# Recognizing a BRCT domain with a minibinder

The BRCT domain of the RNA polymerase II subunit A C-terminal domain phosphatase from Schizosaccharomyces pombe poses a mixed chemical problem. Its helices expose aromatic and aliphatic side chains, while its loops present backbone polar groups and positive charges. A binder must cover nonpolar surface while compensating polar groups for the water they lose.

Target sequence: MKQKVLKGCRLLFSGVIPLGVDVLSSDIAKWAMSFGAEVVLDFSVPPTHLIAAKIRTEKVKKAVSMGNIKVVKLNWLTESLSQWKRLPESDYLL

The 90-residue starting minibinder meets this site with two helices and the loop between them: NPSSSSAARAARIAELRGRLRLTQPLLGQFARQRRAVMRMLETGENGLDDLEDSTDAELERLIREYARDMKTASDLIEQLKNELKAVLAQ

Computed backbone of the complex, before any changes:
Amino acid sequence: MKQKVLKGCRLLFSGVIPLGVDVLSSDIAKWAMSFGAEVVLDFSVPPTHLIAAKIRTEKVKKAVSMGNIKVVKLNWLTESLSQWKRLPESDYLL
Amino acid sequence: NPSSSSAARAARIAELRGRLRLTQPLLGQFARQRRAVMRMLETGENGLDDLEDSTDAELERLIREYARDMKTASDLIEQLKNELKAVLAQ
């Protein structure tokens, strides 16, 4: 049996989901949720992680100002799930 | 039930098949996203959220990062297929 490696994580995406695509039905979101993550659509459900493509965005500014949100590259998610292990976010900071 | 002692094997097969089903589309998704970023670099047309003011350097970095994610997904797919083949041969 495999562990739920992202249990307790709430993921917000920036620069990852194509325009017009339903975030919760996207392949990346379904993959993350299969490992126990929640996917959130905005900051009203405070994320634990912002999965961001670049630093210079309003989402990154807001995440930094709120505090307690890890701002990481998509590679953190991809590599963590490929290894079935929550990898250290500090290795994937923007 | 001897099938129950095989229940762990059956659960592992189901899990590996489920992971393959979830993982296989990601290779195509990352490839499409990489192509979308390449299009932005070449023409300025944006097809992804939150990227509307990206510099050429940021876009070039994203193209490389998606290529890395494609390789990660491809390697994972191959690993899962090999693990499934091994379990089925038991």

All structures and binding effects here are computed, and none is measured. Each variant is compared with the parent, the best design so far. Target residues are labelled as such; all others belong to the binder.

## Gly47Leu + Leu62Ile + Glu65Met

These replacements are predicted to be harmless but bring no gain, so the parent stays. Loop residue 47 keeps its backbone hydrogen bond to target Leu19. On helix 2, Ile62 still touches target Ala53, and Met65 adds packing against target Ala53 and Leu74. Lost hydrogen bonds from Arg61 and Asp69 may offset that addition.

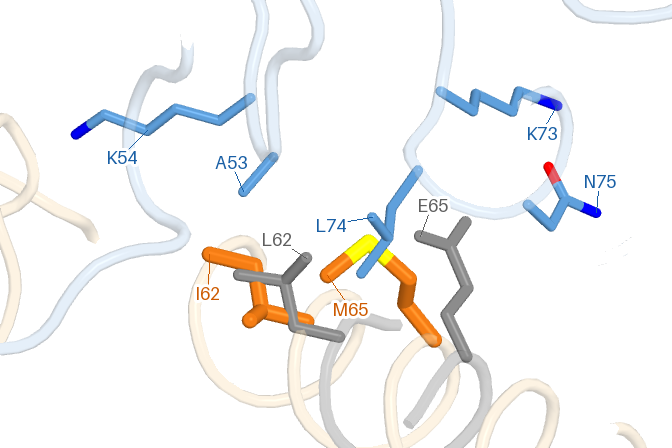
Glu65Met and Leu62Ile near target Ala53 and Leu74, with old side chains gray, new ones orange and target residues blue. Here and below, any dashes link polar atoms that lie close in one sampled model; some don't hold up in repeat predictions, and the text doesn't count them.

## Asp49Asn + Glu58Trp + Arg61Glu

This variant is a far poorer predicted binder and is discarded. In the parent, loop Asp49 pairs with target Lys59; on helix 2, Glu58 pairs with target Arg56 and Arg61 bonds to the backbone of target Ala53. Disrupted charge pairing is plausible, but the variant cannot be placed reliably enough to tell.

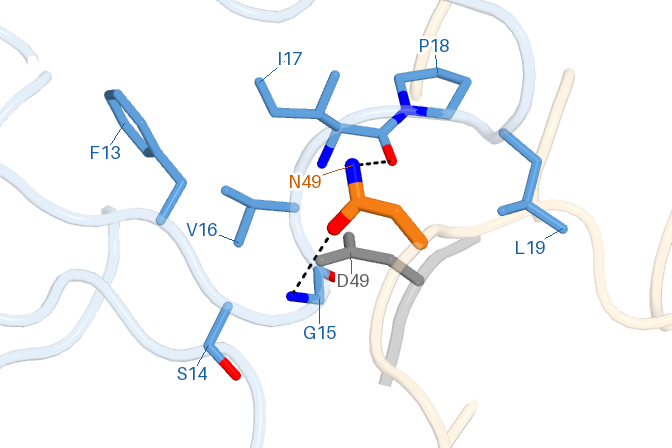
Asp49Asn beside target residues Phe13 to Leu19.

## Gln29Arg + Leu51Gln + Asp53Trp + Asp69Gln

The combination underperforms badly in silico and is dropped. It alters all three segments: Gln29 had bonded to the backbone of target Asp27 and Ile28, Leu51 had covered target Gly15 and Lys54, Asp53 had contacted target Arg56, and Asp69 had bonded to target Asn75 and Thr78. No dependable binding geometry emerges, so the cause is unresolved.

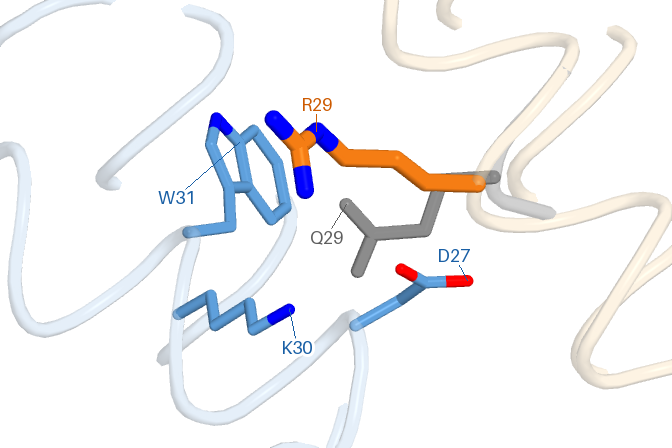
Gln29Arg near target Asp27 and Trp31, with the old binder laid onto the new pose.

## Leu51Trp + Asp53Trp

The modelled interface deteriorates, and the parent is kept. Trp51 retains leucine's partners and adds target Ala53, but Trp53 loses the backbone hydrogen bond to target Arg56. The binder shifts, and Leu26 leaves target Asp27 and Ile28, suggesting that the loop cannot seat both indoles without disturbing helix 1.

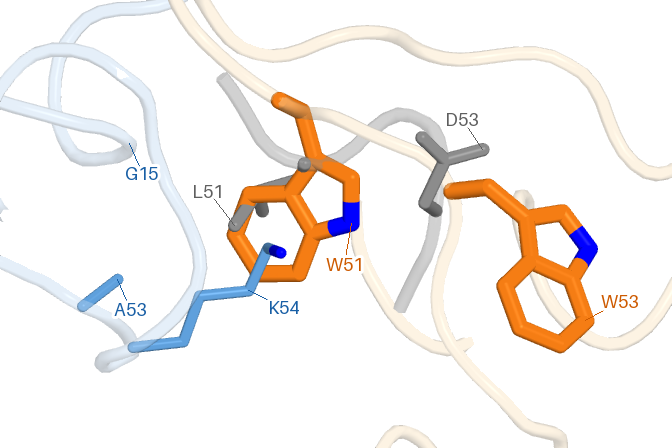
Leu51Trp and Asp53Trp beside target Gly15, Ala53 and Lys54.

## Arg21Asp + Leu26Ile + Gln33Asn

This helix 1 variant is a far better predicted binder and becomes the parent. Residue 21 has no lasting partner before or after, Ile26 still meets target Asp27, Ile28 and Trp31, and Asn33 keeps the bond to the backbone of target Val16. Elsewhere, Phe30 gains target Leu74 while Gln29 loses hydrogen bonds. These modest changes do not explain so large a gain.

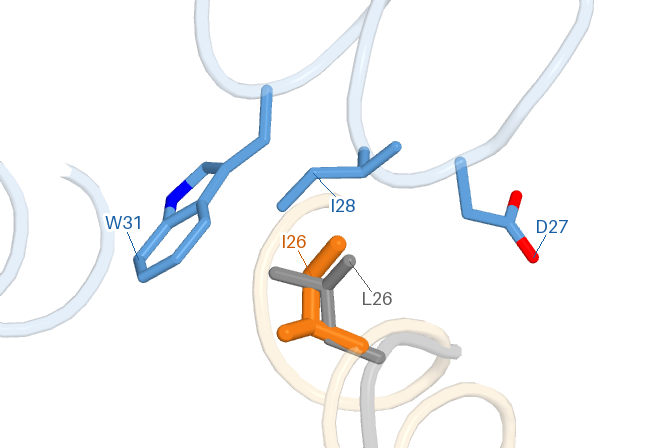
Leu26Ile beside target Asp27, Ile28 and Trp31.

## Arg61Trp + Arg68Leu + Asp69Asn

Predicted binding is essentially unchanged, so the parent stays. On helix 2, Trp61 trades a hydrogen bond to target Ala53 for packing against target Lys73. Leu68 gives up a salt bridge with target Glu79, while Asn69 removes a negative charge near that same carboxylate. The electrostatic effects may cancel.

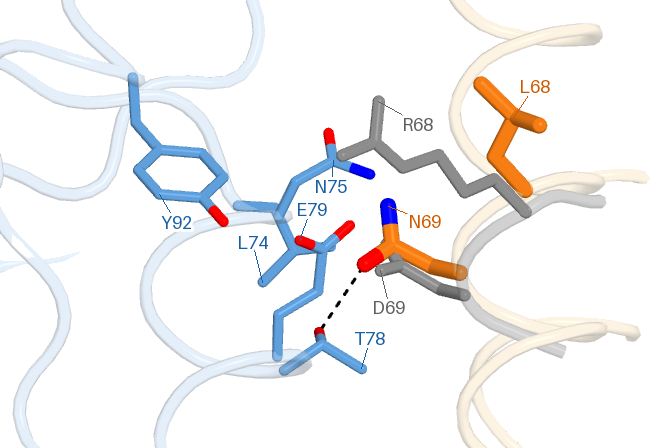
Asp69Asn and Arg68Leu near target Asn75, Thr78 and Glu79.

## Asp21Ser + Leu22Ile + Leu62Ile + Glu65Met

This set is neutral in silico and is not retained. On helix 1, Ile22 rests against target Trp31, which leucine only grazed. Met65 again covers target Ala53 and Leu74, but sacrifices a salt bridge to target Lys73, perhaps an even exchange. Contacts at positions 21 and 62 are unchanged.

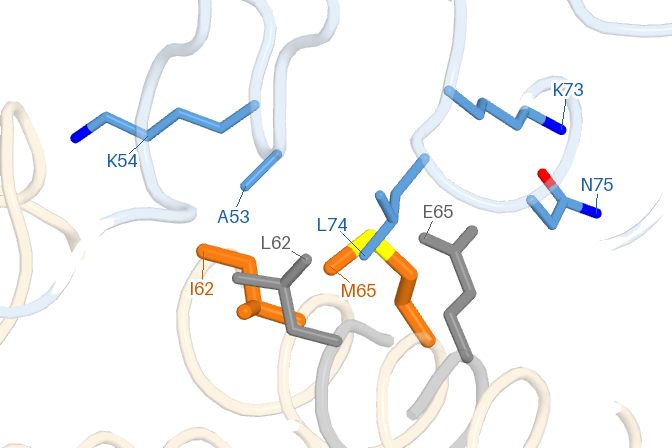
Glu65Met and Leu62Ile near target Ala53, Lys73 and Leu74.

## Leu22Ile + Pro25Lys

The modelled interface improves, and both replacements are carried forward. Ile22 now reaches a hydrophobic cluster of target Trp31, Phe35 and Leu81. Residue 25 moves from target Asp27 to Trp31, and Arg19 gains hydrogen bonds to target Ser82 and Gln83. Since the previous variant held Ile22 without benefit, removing the helix-distorting proline may be what lets helix 1 settle here.

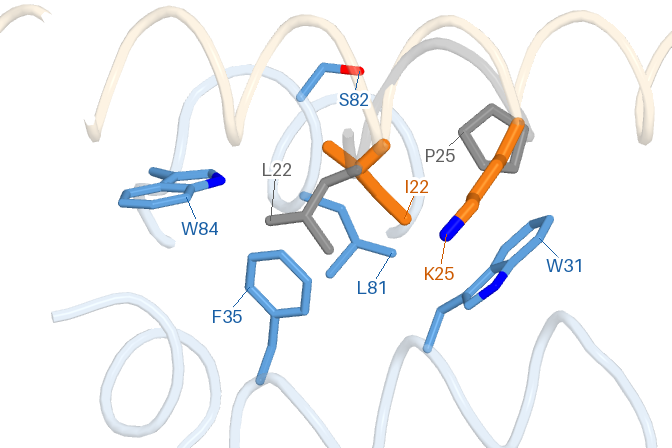
Leu22Ile and Pro25Lys near target Trp31, Phe35 and Leu81, with the old binder laid onto the new pose.

## Asp21Ser + Ile22Leu + Lys25Pro + Glu60Arg

This variant is expected to be a weaker binder and is set aside. Leu22 leaves the cluster for target Ser34, Pro25 returns to target Asp27, and Arg19 loses its new hydrogen bonds. Residues 21 and 60 make no persistent contact, so the two reversions are the likelier cause.

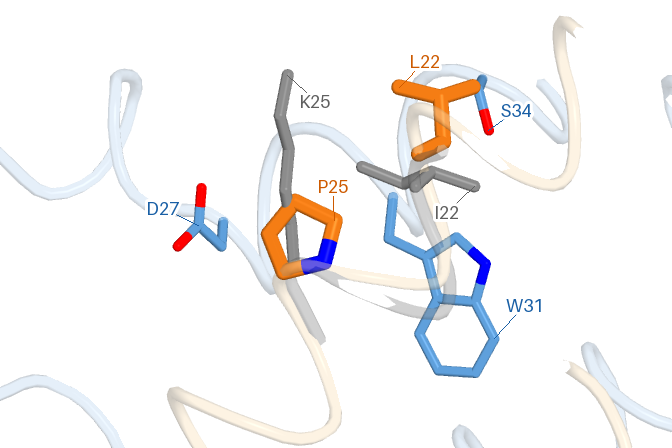
Ile22Leu and Lys25Pro near target Asp27, Trp31 and Ser34, with the old binder laid onto the new pose.

## Lys25Gln + Gly47Leu + Leu76Ala

The replacements are predicted to be harmless, and the parent stands. Gln25 stays against target Trp31 and adds a hydrogen bond, suggesting that lysine's charge is dispensable. Leu47 preserves the backbone bond to target Leu19, while the shorter Ala76 on helix 2 nearly loses target Ser82.

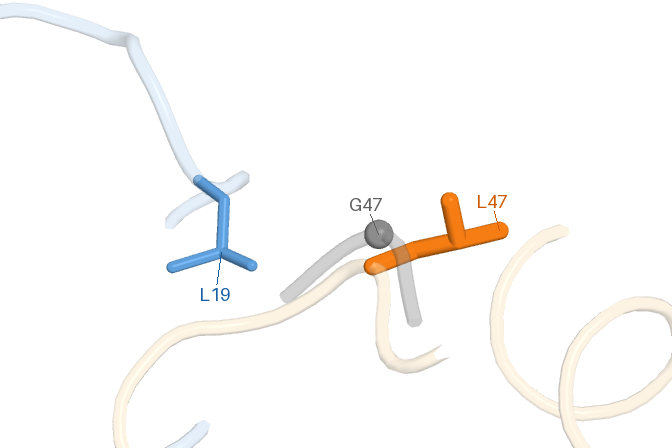
Gly47Leu beside target Leu19.

## Glu15Tyr + Asp49Val + Asp50Gly + Glu65Met

The variant roughly matches the parent in silico and is not adopted. Both loop salt bridges to target Lys59 vanish, as does the bond from Asp50 to target Ser14. Val49 keeps the backbone pairing with target Gly15 and Ile17 and adds packing against target Leu19, which may compensate. On helix 1, Tyr15 still touches target Trp84; residue 65 remains unengaged.

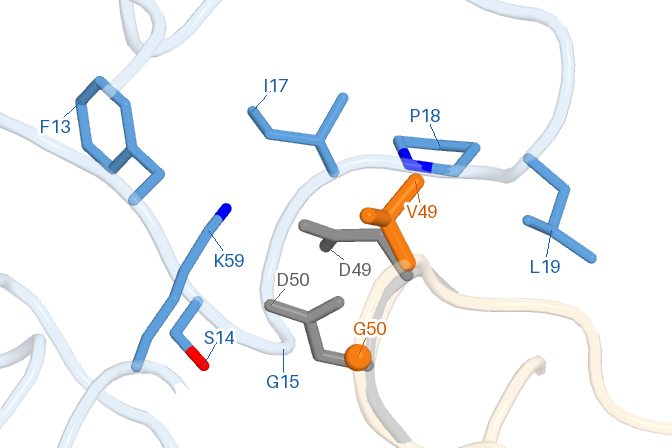
Asp49Val and Asp50Gly near target Ser14, Leu19 and Lys59.

## Ile22Gln + Thr23Tyr + Asp49Trp

Together these are predicted to be very harmful and are rejected. Gln22 bonds to target Trp31 but abandons target Phe35 and Leu81. Neighbouring Tyr23 loses threonine's hydrogen bond to target Ser82, and Arg19 loses its bonds too. Trp49 preserves the backbone pairing, so the damage may lie mainly on helix 1.

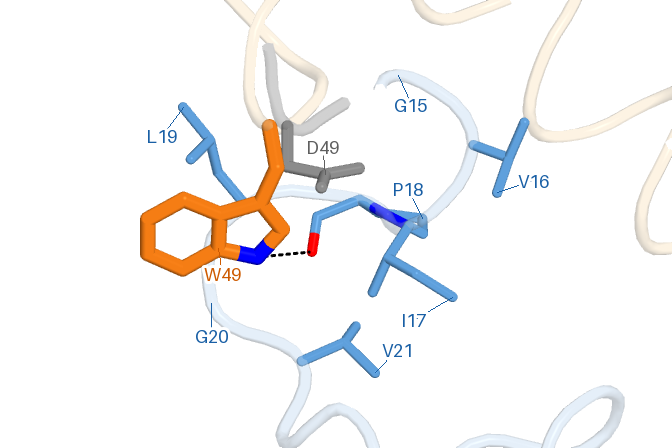
Asp49Trp beside target Ile17, Pro18 and Leu19.

## Ser4Gly + Phe30His + Gly47Leu + Asp49Val

This variant slightly outperforms the parent in silico and replaces it. On helix 1, His30 keeps a ring against target Leu74 and Thr78 while adding a hydrogen bond to that threonine. Leu47 and Val49 preserve the backbone pairing, with valine trading the salt bridge for contact with target Leu19. Residue 4 stays off the interface. Histidine may supply the gain, but no variant isolates it.

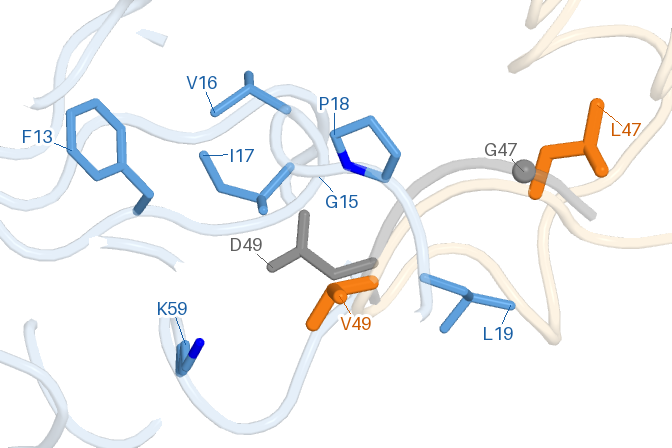
Asp49Val and Gly47Leu near target Gly15, Ile17 and Leu19.

## Val49Glu + Leu76Ala

The modelled interface holds level, leaving the parent in place. Glu49 loses the packing against target Leu19 without restoring a salt bridge, and Ala76 withdraws from target Ser82. Backbone pairing persists, and probably matters more than charge at position 49.

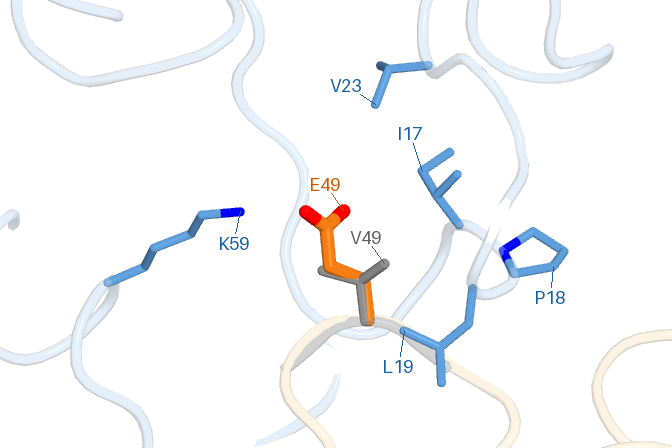
Val49Glu near target Ile17, Leu19 and Lys59.

## Ile22Met + Gln29Leu + Asn33Arg + Asn46Ile

No appreciable change in binding is predicted, and nothing is carried forward. Met22 covers the same cluster as isoleucine, consistent with a need for nonpolar reach. Leu29 adds target Ile28, and the longer Arg33 reaches target Val16 and Pro18, without evident benefit. Loop residue 46 remains peripheral.

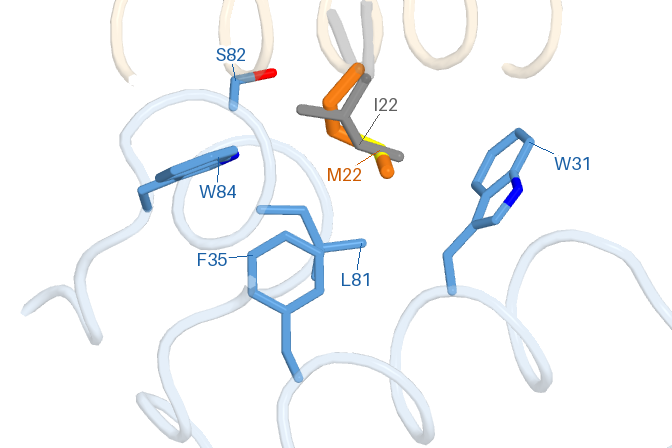
Ile22Met near target Trp31, Phe35 and Leu81.

## Glu15Phe + Leu48Phe + Thr72Lys

This variant is an equivalent predicted binder, so the parent remains. Phe15 keeps contact with target Trp84, and loop residue 48 spreads from target Pro18 across target Gly15 to Ile17. Lys72 on helix 2 gains a salt bridge to target Glu79, possibly offset as Arg32 loses one to target Asp27.

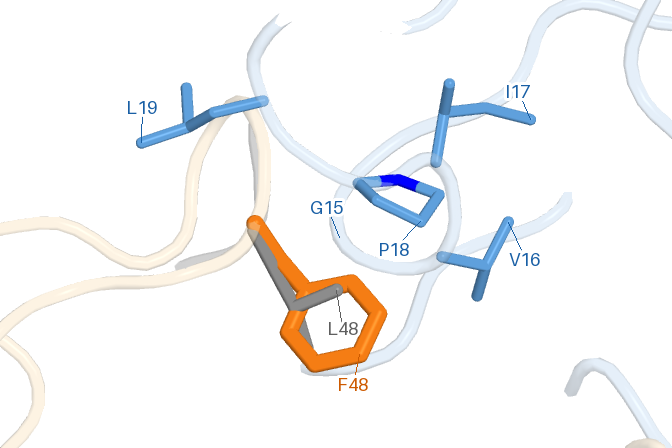
Leu48Phe beside target residues Gly15 to Leu19.

## Lys25Met + Leu51Asn + Ser54Gln + Glu58Trp

A much weaker binder is expected, and the variant is discarded. Met25 still meets target Trp31, but Asn51 largely loses leucine's packing against target Gly15 and Lys54. Loop Gln54 forfeits a hydrogen bond to target Lys54, and Trp58 cannot replace the salt bridges to target Lys54 and Arg56. Losing so much around this basic loop probably explains the decline.

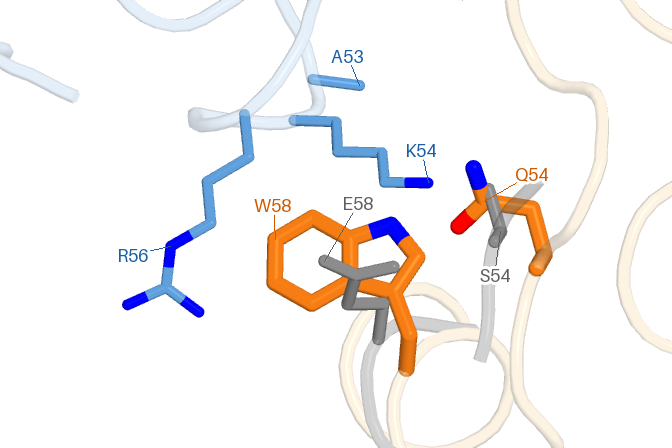
Glu58Trp and Ser54Gln near target Ala53, Lys54 and Arg56.

## What the target asks of a binder

The best design overall is a far better predicted binder than the start. It carries Ser4Gly + Arg21Asp + Leu22Ile + Pro25Lys + Leu26Ile + Phe30His + Gln33Asn + Gly47Leu + Asp49Val.

Final sequence: NPSGSSAARAARIAELRGRLDITQKILGQHARNRRAVMRMLETGENLLVDLEDSTDAELERLIREYARDMKTASDLIEQLKNELKAVLAQ

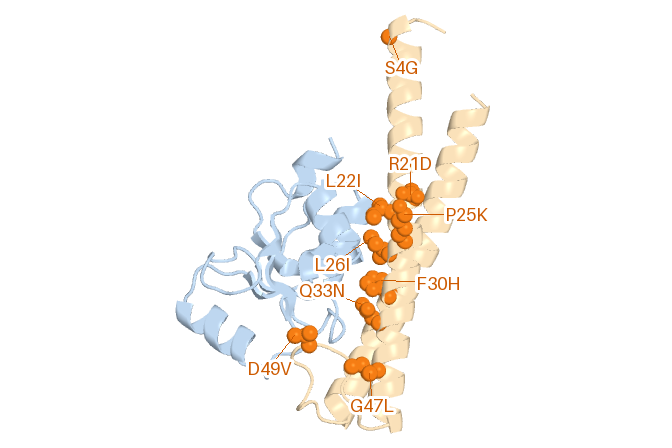
The final complex, with the target pale blue, the binder pale orange and side chains that differ from the start as orange spheres.

On helix 1, the predictions favor isoleucine or methionine at position 22 against target Trp31, Phe35 and Leu81, with lysine or glutamine rather than proline at 25. Ile26 extends this packing, while Arg19, Thr23 and His30 supply hydrogen bonds around it.

In the loop, they favor backbone pairing through positions 47 and 49, where several side chains are tolerated. Near target Lys54 and Arg56, they favor keeping aliphatic Leu51, small polar Ser54 and acidic Glu58.

Replacements to avoid are glutamine at 22, tyrosine at 23, polar or bulky residues at 51, and tryptophan at 49, 53 or 58, although each is predicted to be harmful only as part of a combination.